# Antibody substitutions against a bacterial thioredoxin family protein

The target was a thioredoxin family protein from bacteria.

Target sequence: MNIKVFGACCSKCTMMYGYAEEIIKEQGLDATLDKVTDIKEQMKYGIMSLPALMVDEKVISSGRMLSKKDMEKAICKK

Starting antibody Fv (VH and VL, each numbered sequentially): VH: QVQLVQSGAEVKKPGASVKVSCKASGYDFDVANINWVRQAPGQGLEWMGEIGFSDFAKYYDEKFQGRVTMTRDTSISTAYMELSRLRSDDTAVYYCARADLRIDTTMDYWGQGTTVTVSS VL: DIQMTQSPSFLSASVGDRVTITCRASQSIFSQLAWYQQKPEKAPKRLIYKASTLDSGVPSRFSGSGSGTEFTLTISSLQPEDFATYYCQQYFSTPLTFGQGTKLEIK

All structures and binding effects described here were predicted by computation rather than measured in a laboratory.

## Trial 1: VL Phe92 to Glu

VL Phe92, in CDR-L3, lay against the target's Lys12 and Met15. Replacing it with Glu was predicted to impair binding, so Phe stayed. The variant could not be placed reliably on the target. An acid near a lysine looks attractive, but the ring's nonpolar surface probably mattered more.

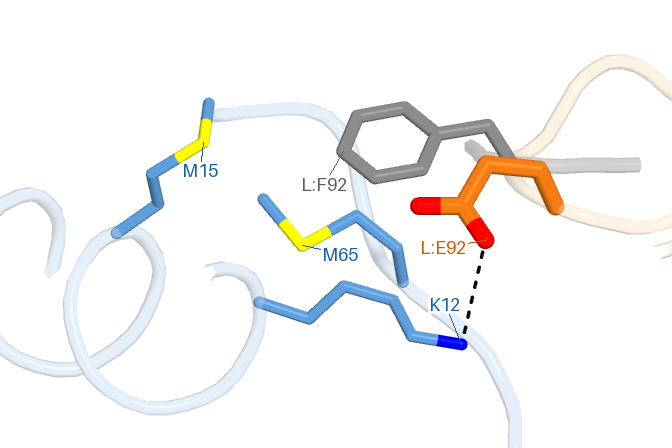
VL Phe92 to Glu, with the old side chain in gray, the new one in orange, and target Lys12, Met15 and Met65 in blue. In every panel, a dashed line is a polar contact in that particular model; the description keeps to bonds found in a majority of the models.

## Trial 2: VL Thr94 to Met

VL Thr94, in CDR-L3, touched target Arg64 and hydrogen-bonded to Asp70 and the backbones of Met65 and Ser67. The Met variant was predicted to bind worse and was dropped. Its binding geometry was uncertain, but a longer side chain without a hydroxyl plausibly disrupted this close polar network.

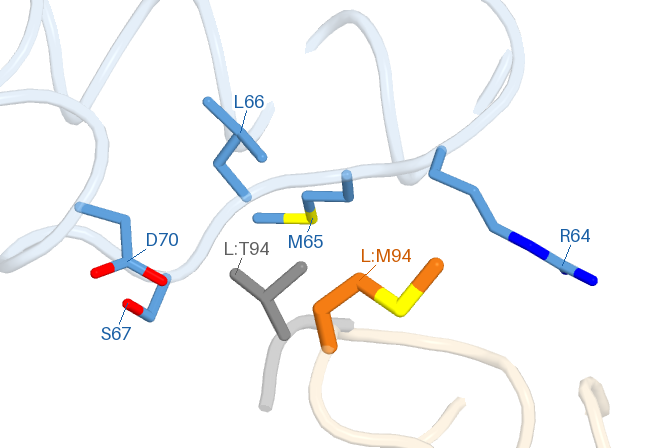
VL Thr94 to Met, beside target Arg64, Met65, Ser67 and Asp70.

## Trial 3: VH Tyr59 to Ser

VH Tyr59, in CDR-H2, rested against target Ile60, Ser61 and Leu66 and hydrogen-bonded to the Ile60 backbone. Substituting Ser left predicted binding about the same, and Tyr was retained.

Ser only grazed target Asp70. Elsewhere, VL Phe92 and Thr94 gained contacts with target Met65 and Leu66, respectively, while VH Phe53 lost target Ser62. These shifts may have balanced out.

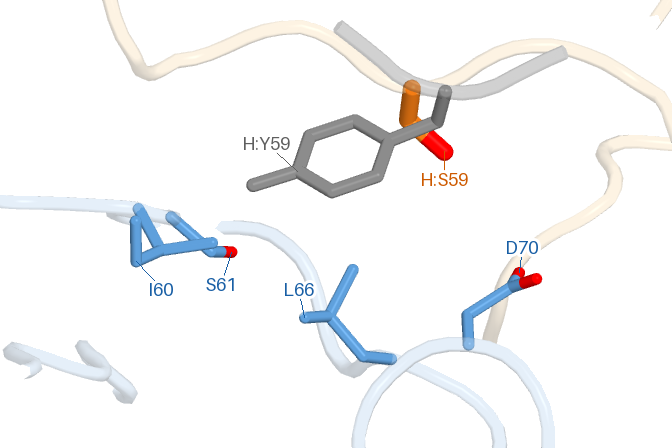
VH Tyr59 to Ser, with target Ile60, Ser61, Leu66 and Asp70.

## Trial 4: VL Pro95 to Asn

VL Pro95, in CDR-L3, made only glancing contact with target Asp70. Changing it to Asn was predicted to impair binding, and the substitution was discarded. No dependable model of the complex emerged. Proline restricts the backbone, so it may have held the neighboring VL Thr94 in position.

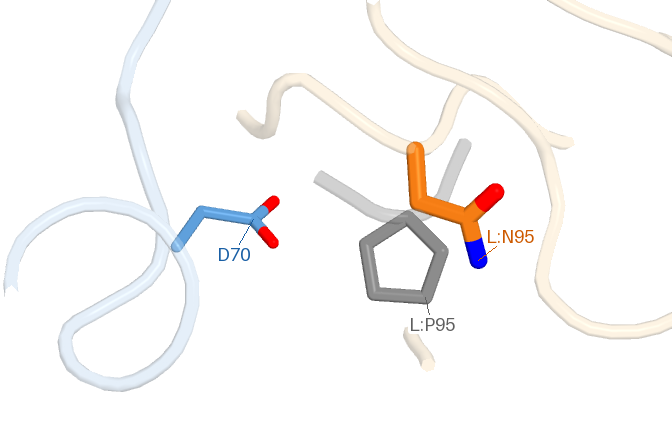
VL Pro95 to Asn, near target Asp70.

## Trial 5: VH Glu50 to Trp

VH Glu50, in CDR-H2, formed a salt bridge with target Arg64. With Trp there, the antibody was predicted to bind worse, leaving the start as the best design so far. The new contacts were uncertain, but the likely cost was exchanging arginine's charge partner for a bulky, neutral ring.

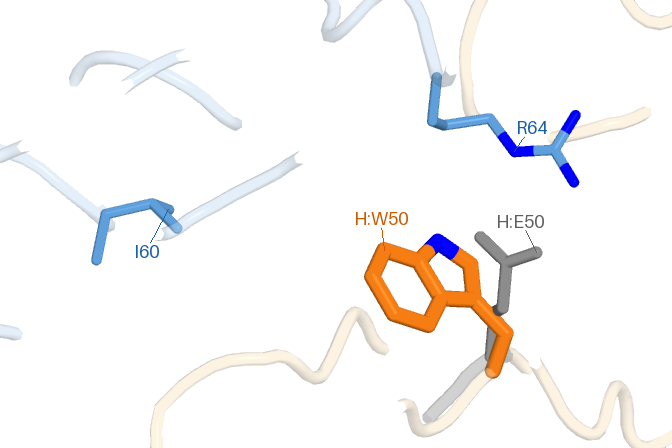
VH Glu50 to Trp, overlaid on the earlier design's pose, with target Ile60 and Arg64.

## Trial 6: VH Ala57 to Leu

VH Ala57, in CDR-H2, scarcely reached target Ile60. Extending it to Leu was predicted to improve binding, and this became the best design so far. Leu lay along Val59, Ile60 and Ser61 of the target, although VH Phe53 lost target Ser62. In this setting, covering more of the partly nonpolar target strand probably helped.

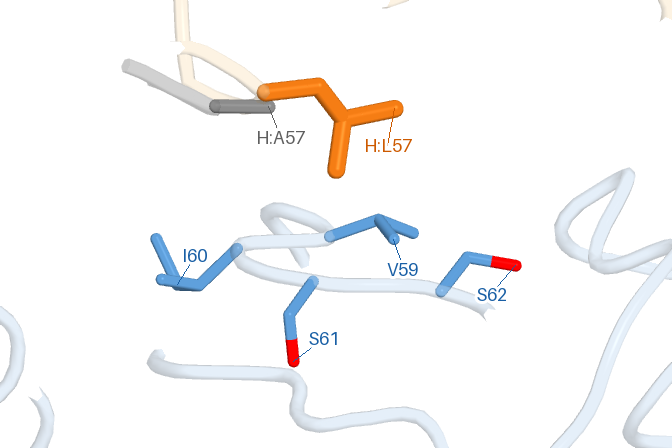
VH Ala57 to Leu, alongside target Val59, Ile60, Ser61 and Ser62.

## Trial 7: VL Gln32 to Asp

VL Gln32, in CDR-L1, touched and hydrogen-bonded to Lys12, in a target helix. The Asp variant was predicted to bind better and was carried forward.

Asp formed a salt bridge with that lysine, suggesting that a negative charge suited it better than a neutral amide did. VH Phe53 also regained target Ser62, while VL Phe30 lost its packing against target Ser11.

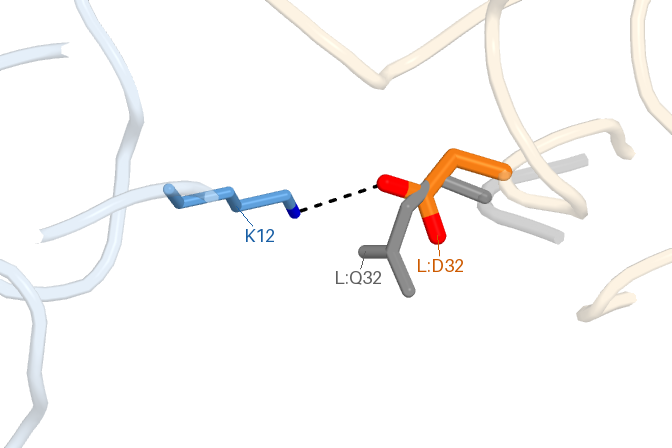
VL Gln32 to Asp, with target Lys12.

## Trial 8: VH Ser54 to His

VH Ser54, in CDR-H2, only brushed target Val59 in the best design so far. Substituting His made little difference to predicted binding, so Ser remained.

His found no lasting partner. VL Phe30 regained target Ser11, while VH Phe53 lost target Ser62 and VH Tyr59 lost its hydrogen bond to target Ile60. The side chain at VH position 54 apparently contributed little here.

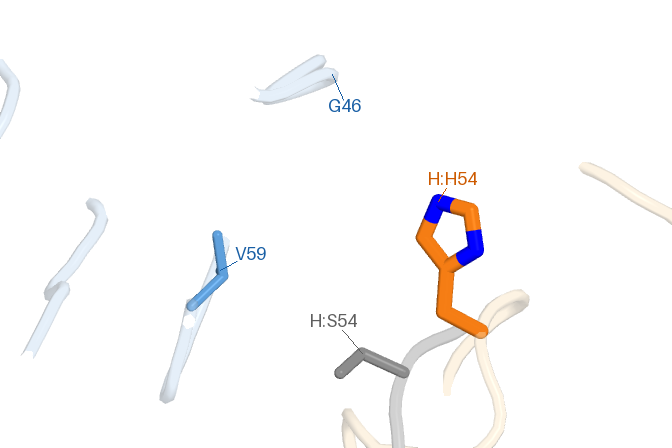
VH Ser54 to His, near target Gly46 and Val59.

## Trial 9: VH Leu57 to Thr and VH Thr105 to Gly

VH Leu57, which contacted target Ile60 and Ser61, became Thr. In CDR-H3, VH Thr105, whose backbone hydrogen-bonded to target Arg64, became Gly. The pair was predicted to bind far worse, and neither was kept.

The bound arrangement was unresolved. Reduced nonpolar contact or a floppier CDR-H3 could have contributed, but the trial did not separate them.

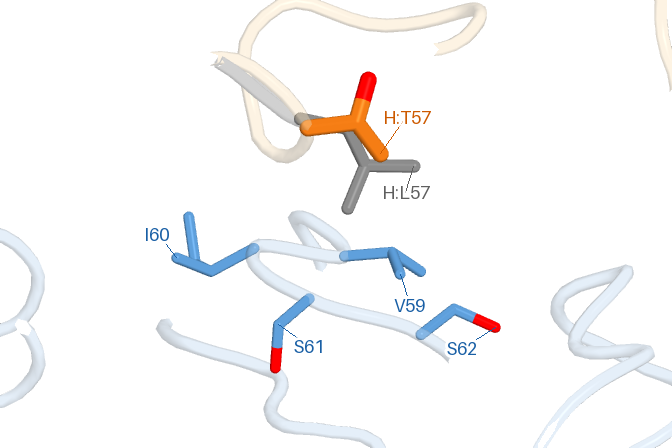
VH Leu57 to Thr, overlaid on the earlier design's pose, with target Val59 through Ser62.

## Trial 10: VL Ser93 to Thr

VL Ser93, in CDR-L3, sat against target Met65. The Thr variant was predicted to bind about equally well and was not adopted. Thr hydrogen-bonded to the backbones of target Met65 and Ser67, and VH Arg102 picked up target Met48. The new hydrogen bonds may simply have replaced bonds to water, giving little net benefit.

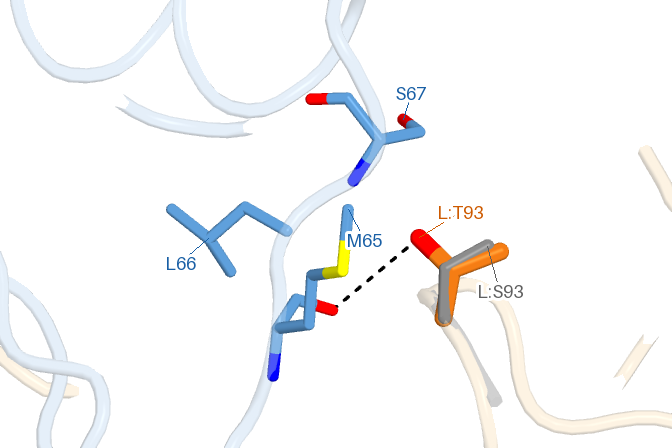
VL Ser93 to Thr, beside target Met65, Leu66 and Ser67.

## Trial 11: VH Leu101 to Phe

VH Leu101, in CDR-H3, lightly touched target Ser49 and Ser62. Enlarging it to Phe was predicted to impair binding, so Leu stayed.

Phe contacted target Gly63 and Arg64, and its backbone hydrogen-bonded to Ser49. VL Phe30 regained target Ser11, but VH Phe53 and Tyr59 lost target Ser62 and Ser61, respectively. Accommodating the ring may have disturbed the fit of CDR-H2.

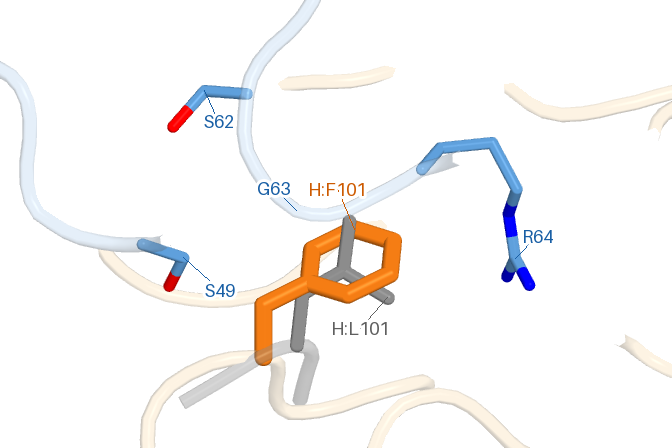
VH Leu101 to Phe, with target Ser49, Ser62, Gly63 and Arg64.

## Trial 12: VH Tyr59 to Leu

VH Tyr59 now contacted target Ser61, Arg64 and Leu66 and hydrogen-bonded to the Ile60 backbone. Replacing it with Leu was predicted to improve binding, giving a new best design so far.

Leu kept only the contact with target Leu66. VH Ser54 gained a hydrogen bond to the target's Val59 backbone and VH Arg102 met target Met48, while VL Ser93 loosened from target Met65. Leu perhaps offered nonpolar contact that Ser could not, while leaving its neighbors more room than Tyr did.

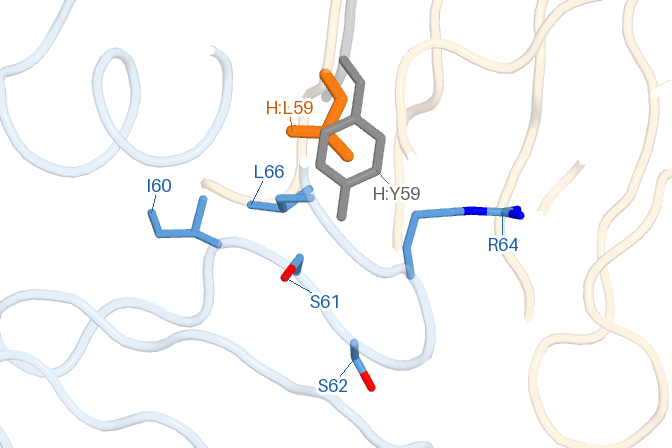
VH Tyr59 to Leu, with target Ile60, Ser61, Arg64 and Leu66.

## Trial 13: VH Leu57 to Ala and VL Phe30 to Asp

VH Leu57, lying against target Ile60 and Ser61, returned to Ala. VL Phe30, in CDR-L1 and just reaching target Ser11, became Asp. Together they were predicted to improve binding, and both were kept.

Ala only skimmed target Val59 and Ile60, Asp stayed marginal at Ser11, and VH Phe53 lost target Ser62. These contacts did not explain the gain, and neither substitution could be credited alone.

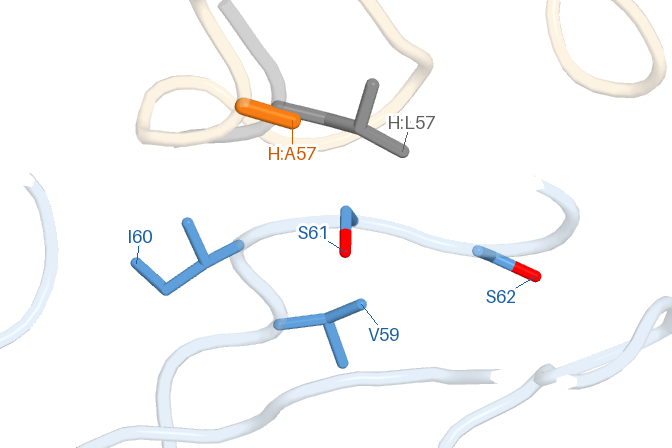
VH Leu57 to Ala, beside target Val59 through Ser62.

## Trial 14: VH Ala57 to Leu, VH Asp104 to Gln and VL Pro95 to Leu

VH Ala57, faintly touching target Val59 and Ile60, became Leu, as did VL Pro95, at the edge of target Asp70. VH Asp104, a CDR-H3 residue without a stable target partner, became Gln. The combination was predicted to bind far worse and was dropped.

Its placement on the target was unreliable. Losing the proline was a plausible cause, given trial 4, but either VH substitution could also have contributed.

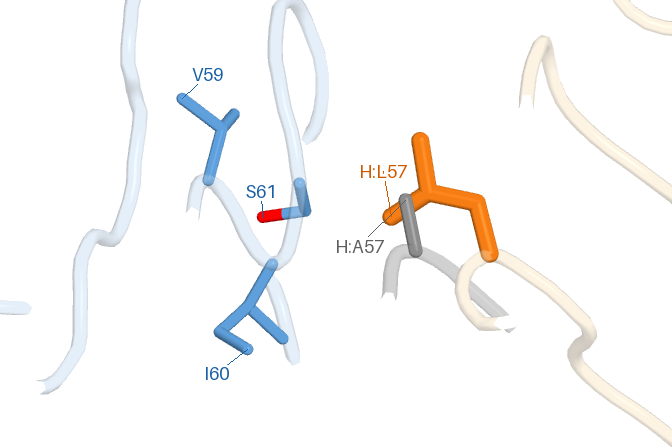
VH Ala57 to Leu, with target Val59, Ile60 and Ser61.

## Trial 15: VH Phe53 to Ile

VH Phe53, in CDR-H2, leaned on target Val59. Changing it to Ile left predicted binding essentially unchanged, and the best design so far stood. Ile made only faint contact with target Gly46 and Met48, suggesting that the ring's contact had been dispensable.

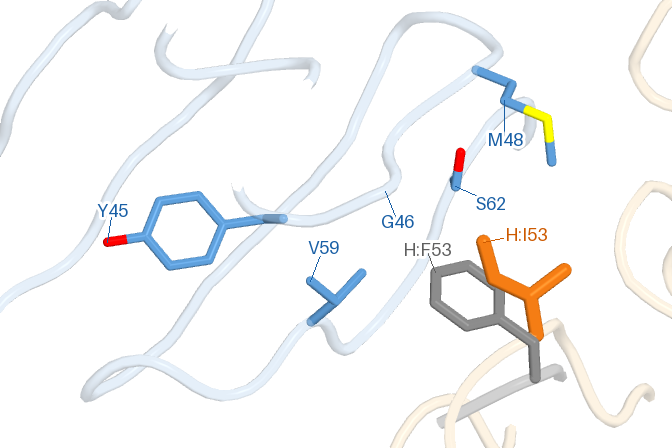
VH Phe53 to Ile, near target Gly46, Met48 and Val59.

## Trial 16: VH Phe53 to Thr, VH Thr105 to Glu and VL Ser93 to Ile

VH Phe53, against target Val59, became Thr, and VH Thr105, now just grazing target Arg64, became Glu. VL Ser93, loosely touching target Met65, Leu66 and Ser67, became Ile. This variant was predicted to bind better, and all three substitutions were carried forward.

Thr had no consistent contact, the Glu backbone hydrogen-bonded to target Arg64, and Ile settled against Met65, Leu66 and Ser67. VH Leu101 gained target Gly63 and Arg64, and the VH Arg102 backbone bonded to target Ser49. Fuller coverage of the target loop and added negative charge near its arginine may both have helped, though no substitution was isolated.

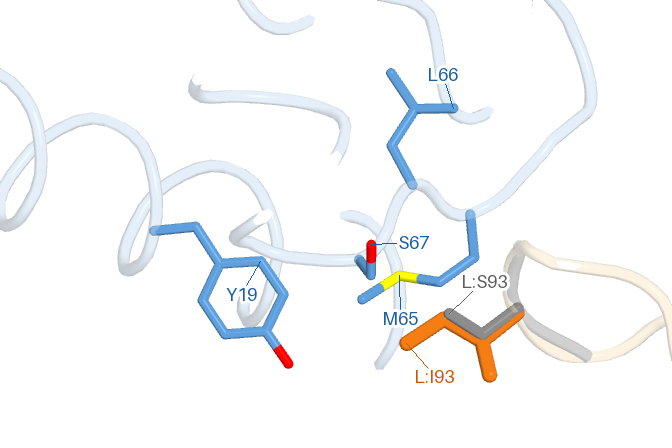
VL Ser93 to Ile, with target Tyr19, Met65, Leu66 and Ser67.

## Trial 17: VH Glu105 to Asp

VH Glu105 hydrogen-bonded through its backbone to target Arg64. Shortening it to Asp was predicted to impair binding, so Glu remained. The bond persisted and VH Glu50 gained packing against the same arginine, so the contacts offered no clear explanation. The longer side chain may have placed its charge more favorably.

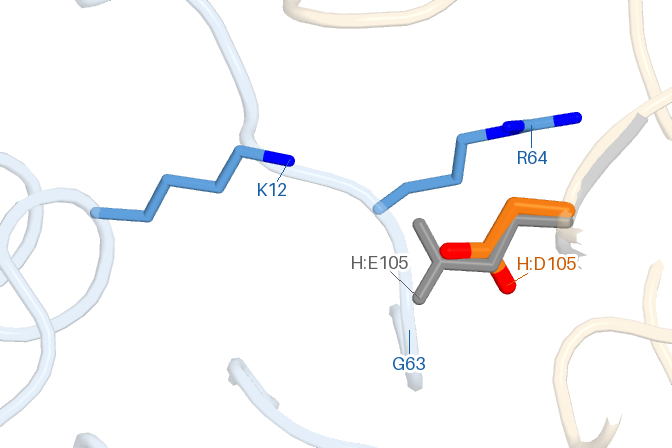
VH Glu105 to Asp, near target Lys12, Gly63 and Arg64.

## Trial 18: VL Phe92 to Asp

VL Phe92 still rested against target Lys12. With Asp in its place, the antibody was predicted to bind far worse, and Phe was retained.

Asp nevertheless formed a salt bridge with the lysine, and the VL Thr94 backbone gained a hydrogen bond to target Ser67. As with Glu in trial 1, charge apparently could not replace the ring. Another acid near VL Asp32 may also have caused repulsion.

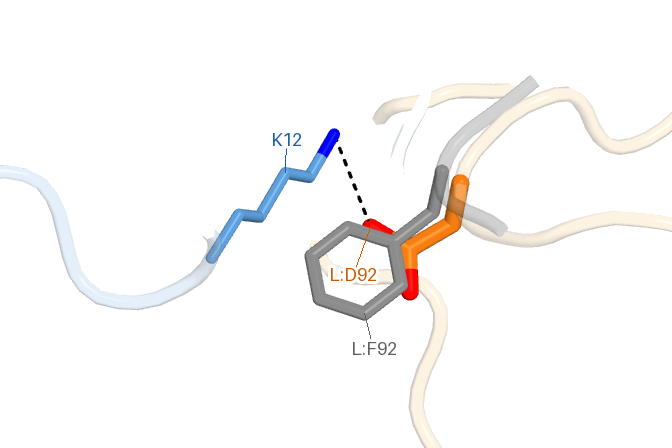
VL Phe92 to Asp, with target Lys12.

## The final design and its substitutions

The best design overall came from trial 16 and was predicted to bind far better than the start, with a confidently modelled interface. VH carried Phe53 to Thr, Tyr59 to Leu and Thr105 to Glu. VL carried Phe30 to Asp, Gln32 to Asp and Ser93 to Ile.

Final sequence: VH: QVQLVQSGAEVKKPGASVKVSCKASGYDFDVANINWVRQAPGQGLEWMGEIGTSDFAKLYDEKFQGRVTMTRDTSISTAYMELSRLRSDDTAVYYCARADLRIDETMDYWGQGTTVTVSS VL: DIQMTQSPSFLSASVGDRVTITCRASQSIDSDLAWYQQKPEKAPKRLIYKASTLDSGVPSRFSGSGSGTEFTLTISSLQPEDFATYYCQQYFITPLTFGQGTKLEIK

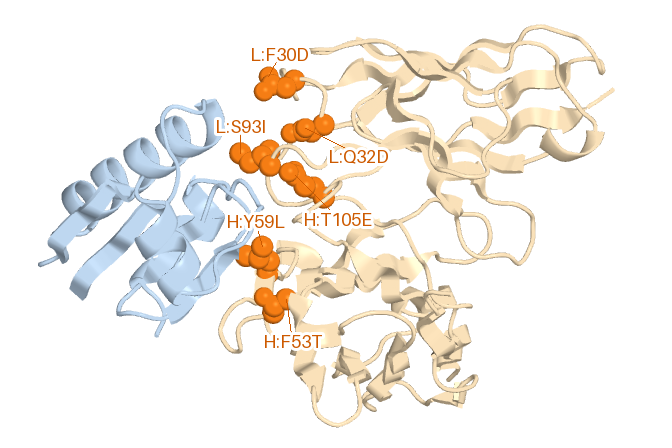
The final complex, with the target in pale blue, the antibody in pale orange and side chains that differ from the start as orange spheres.

## What this target wants from a binder

The predictions favored well-placed acids opposite the target's basic residues: VH Glu50 at Arg64 and VL Asp32 at Lys12. Framework residue VH Glu62 also paired with target Lys69, though it was never varied. At VH position 105, Glu was preferred to the shorter Asp.

They also favored nonpolar contact around those charges, with aromatic VL Phe92 against target Lys12 and aliphatic side chains along the target loop from Gly63 to Ser67. Leu outperformed the aromatic residues tried at VH positions 59 and 101. VL Ile93 and Leu96 covered the same loop, although their individual contributions were untested. Small hydroxyl-bearing residues supplied hydrogen bonds, VL Thr94 to that loop and target Asp70, and the more replaceable VH Ser54 to target Val59.

The predictions argued against acids at VL position 92, bulky replacements for VH Glu50 or VL Thr94, and removing VL Pro95. VH position 53 was tolerant, while the value of Leu at VH position 57 appeared to depend on the surrounding design. An extra hydrogen bond or salt bridge did not by itself ensure better predicted binding.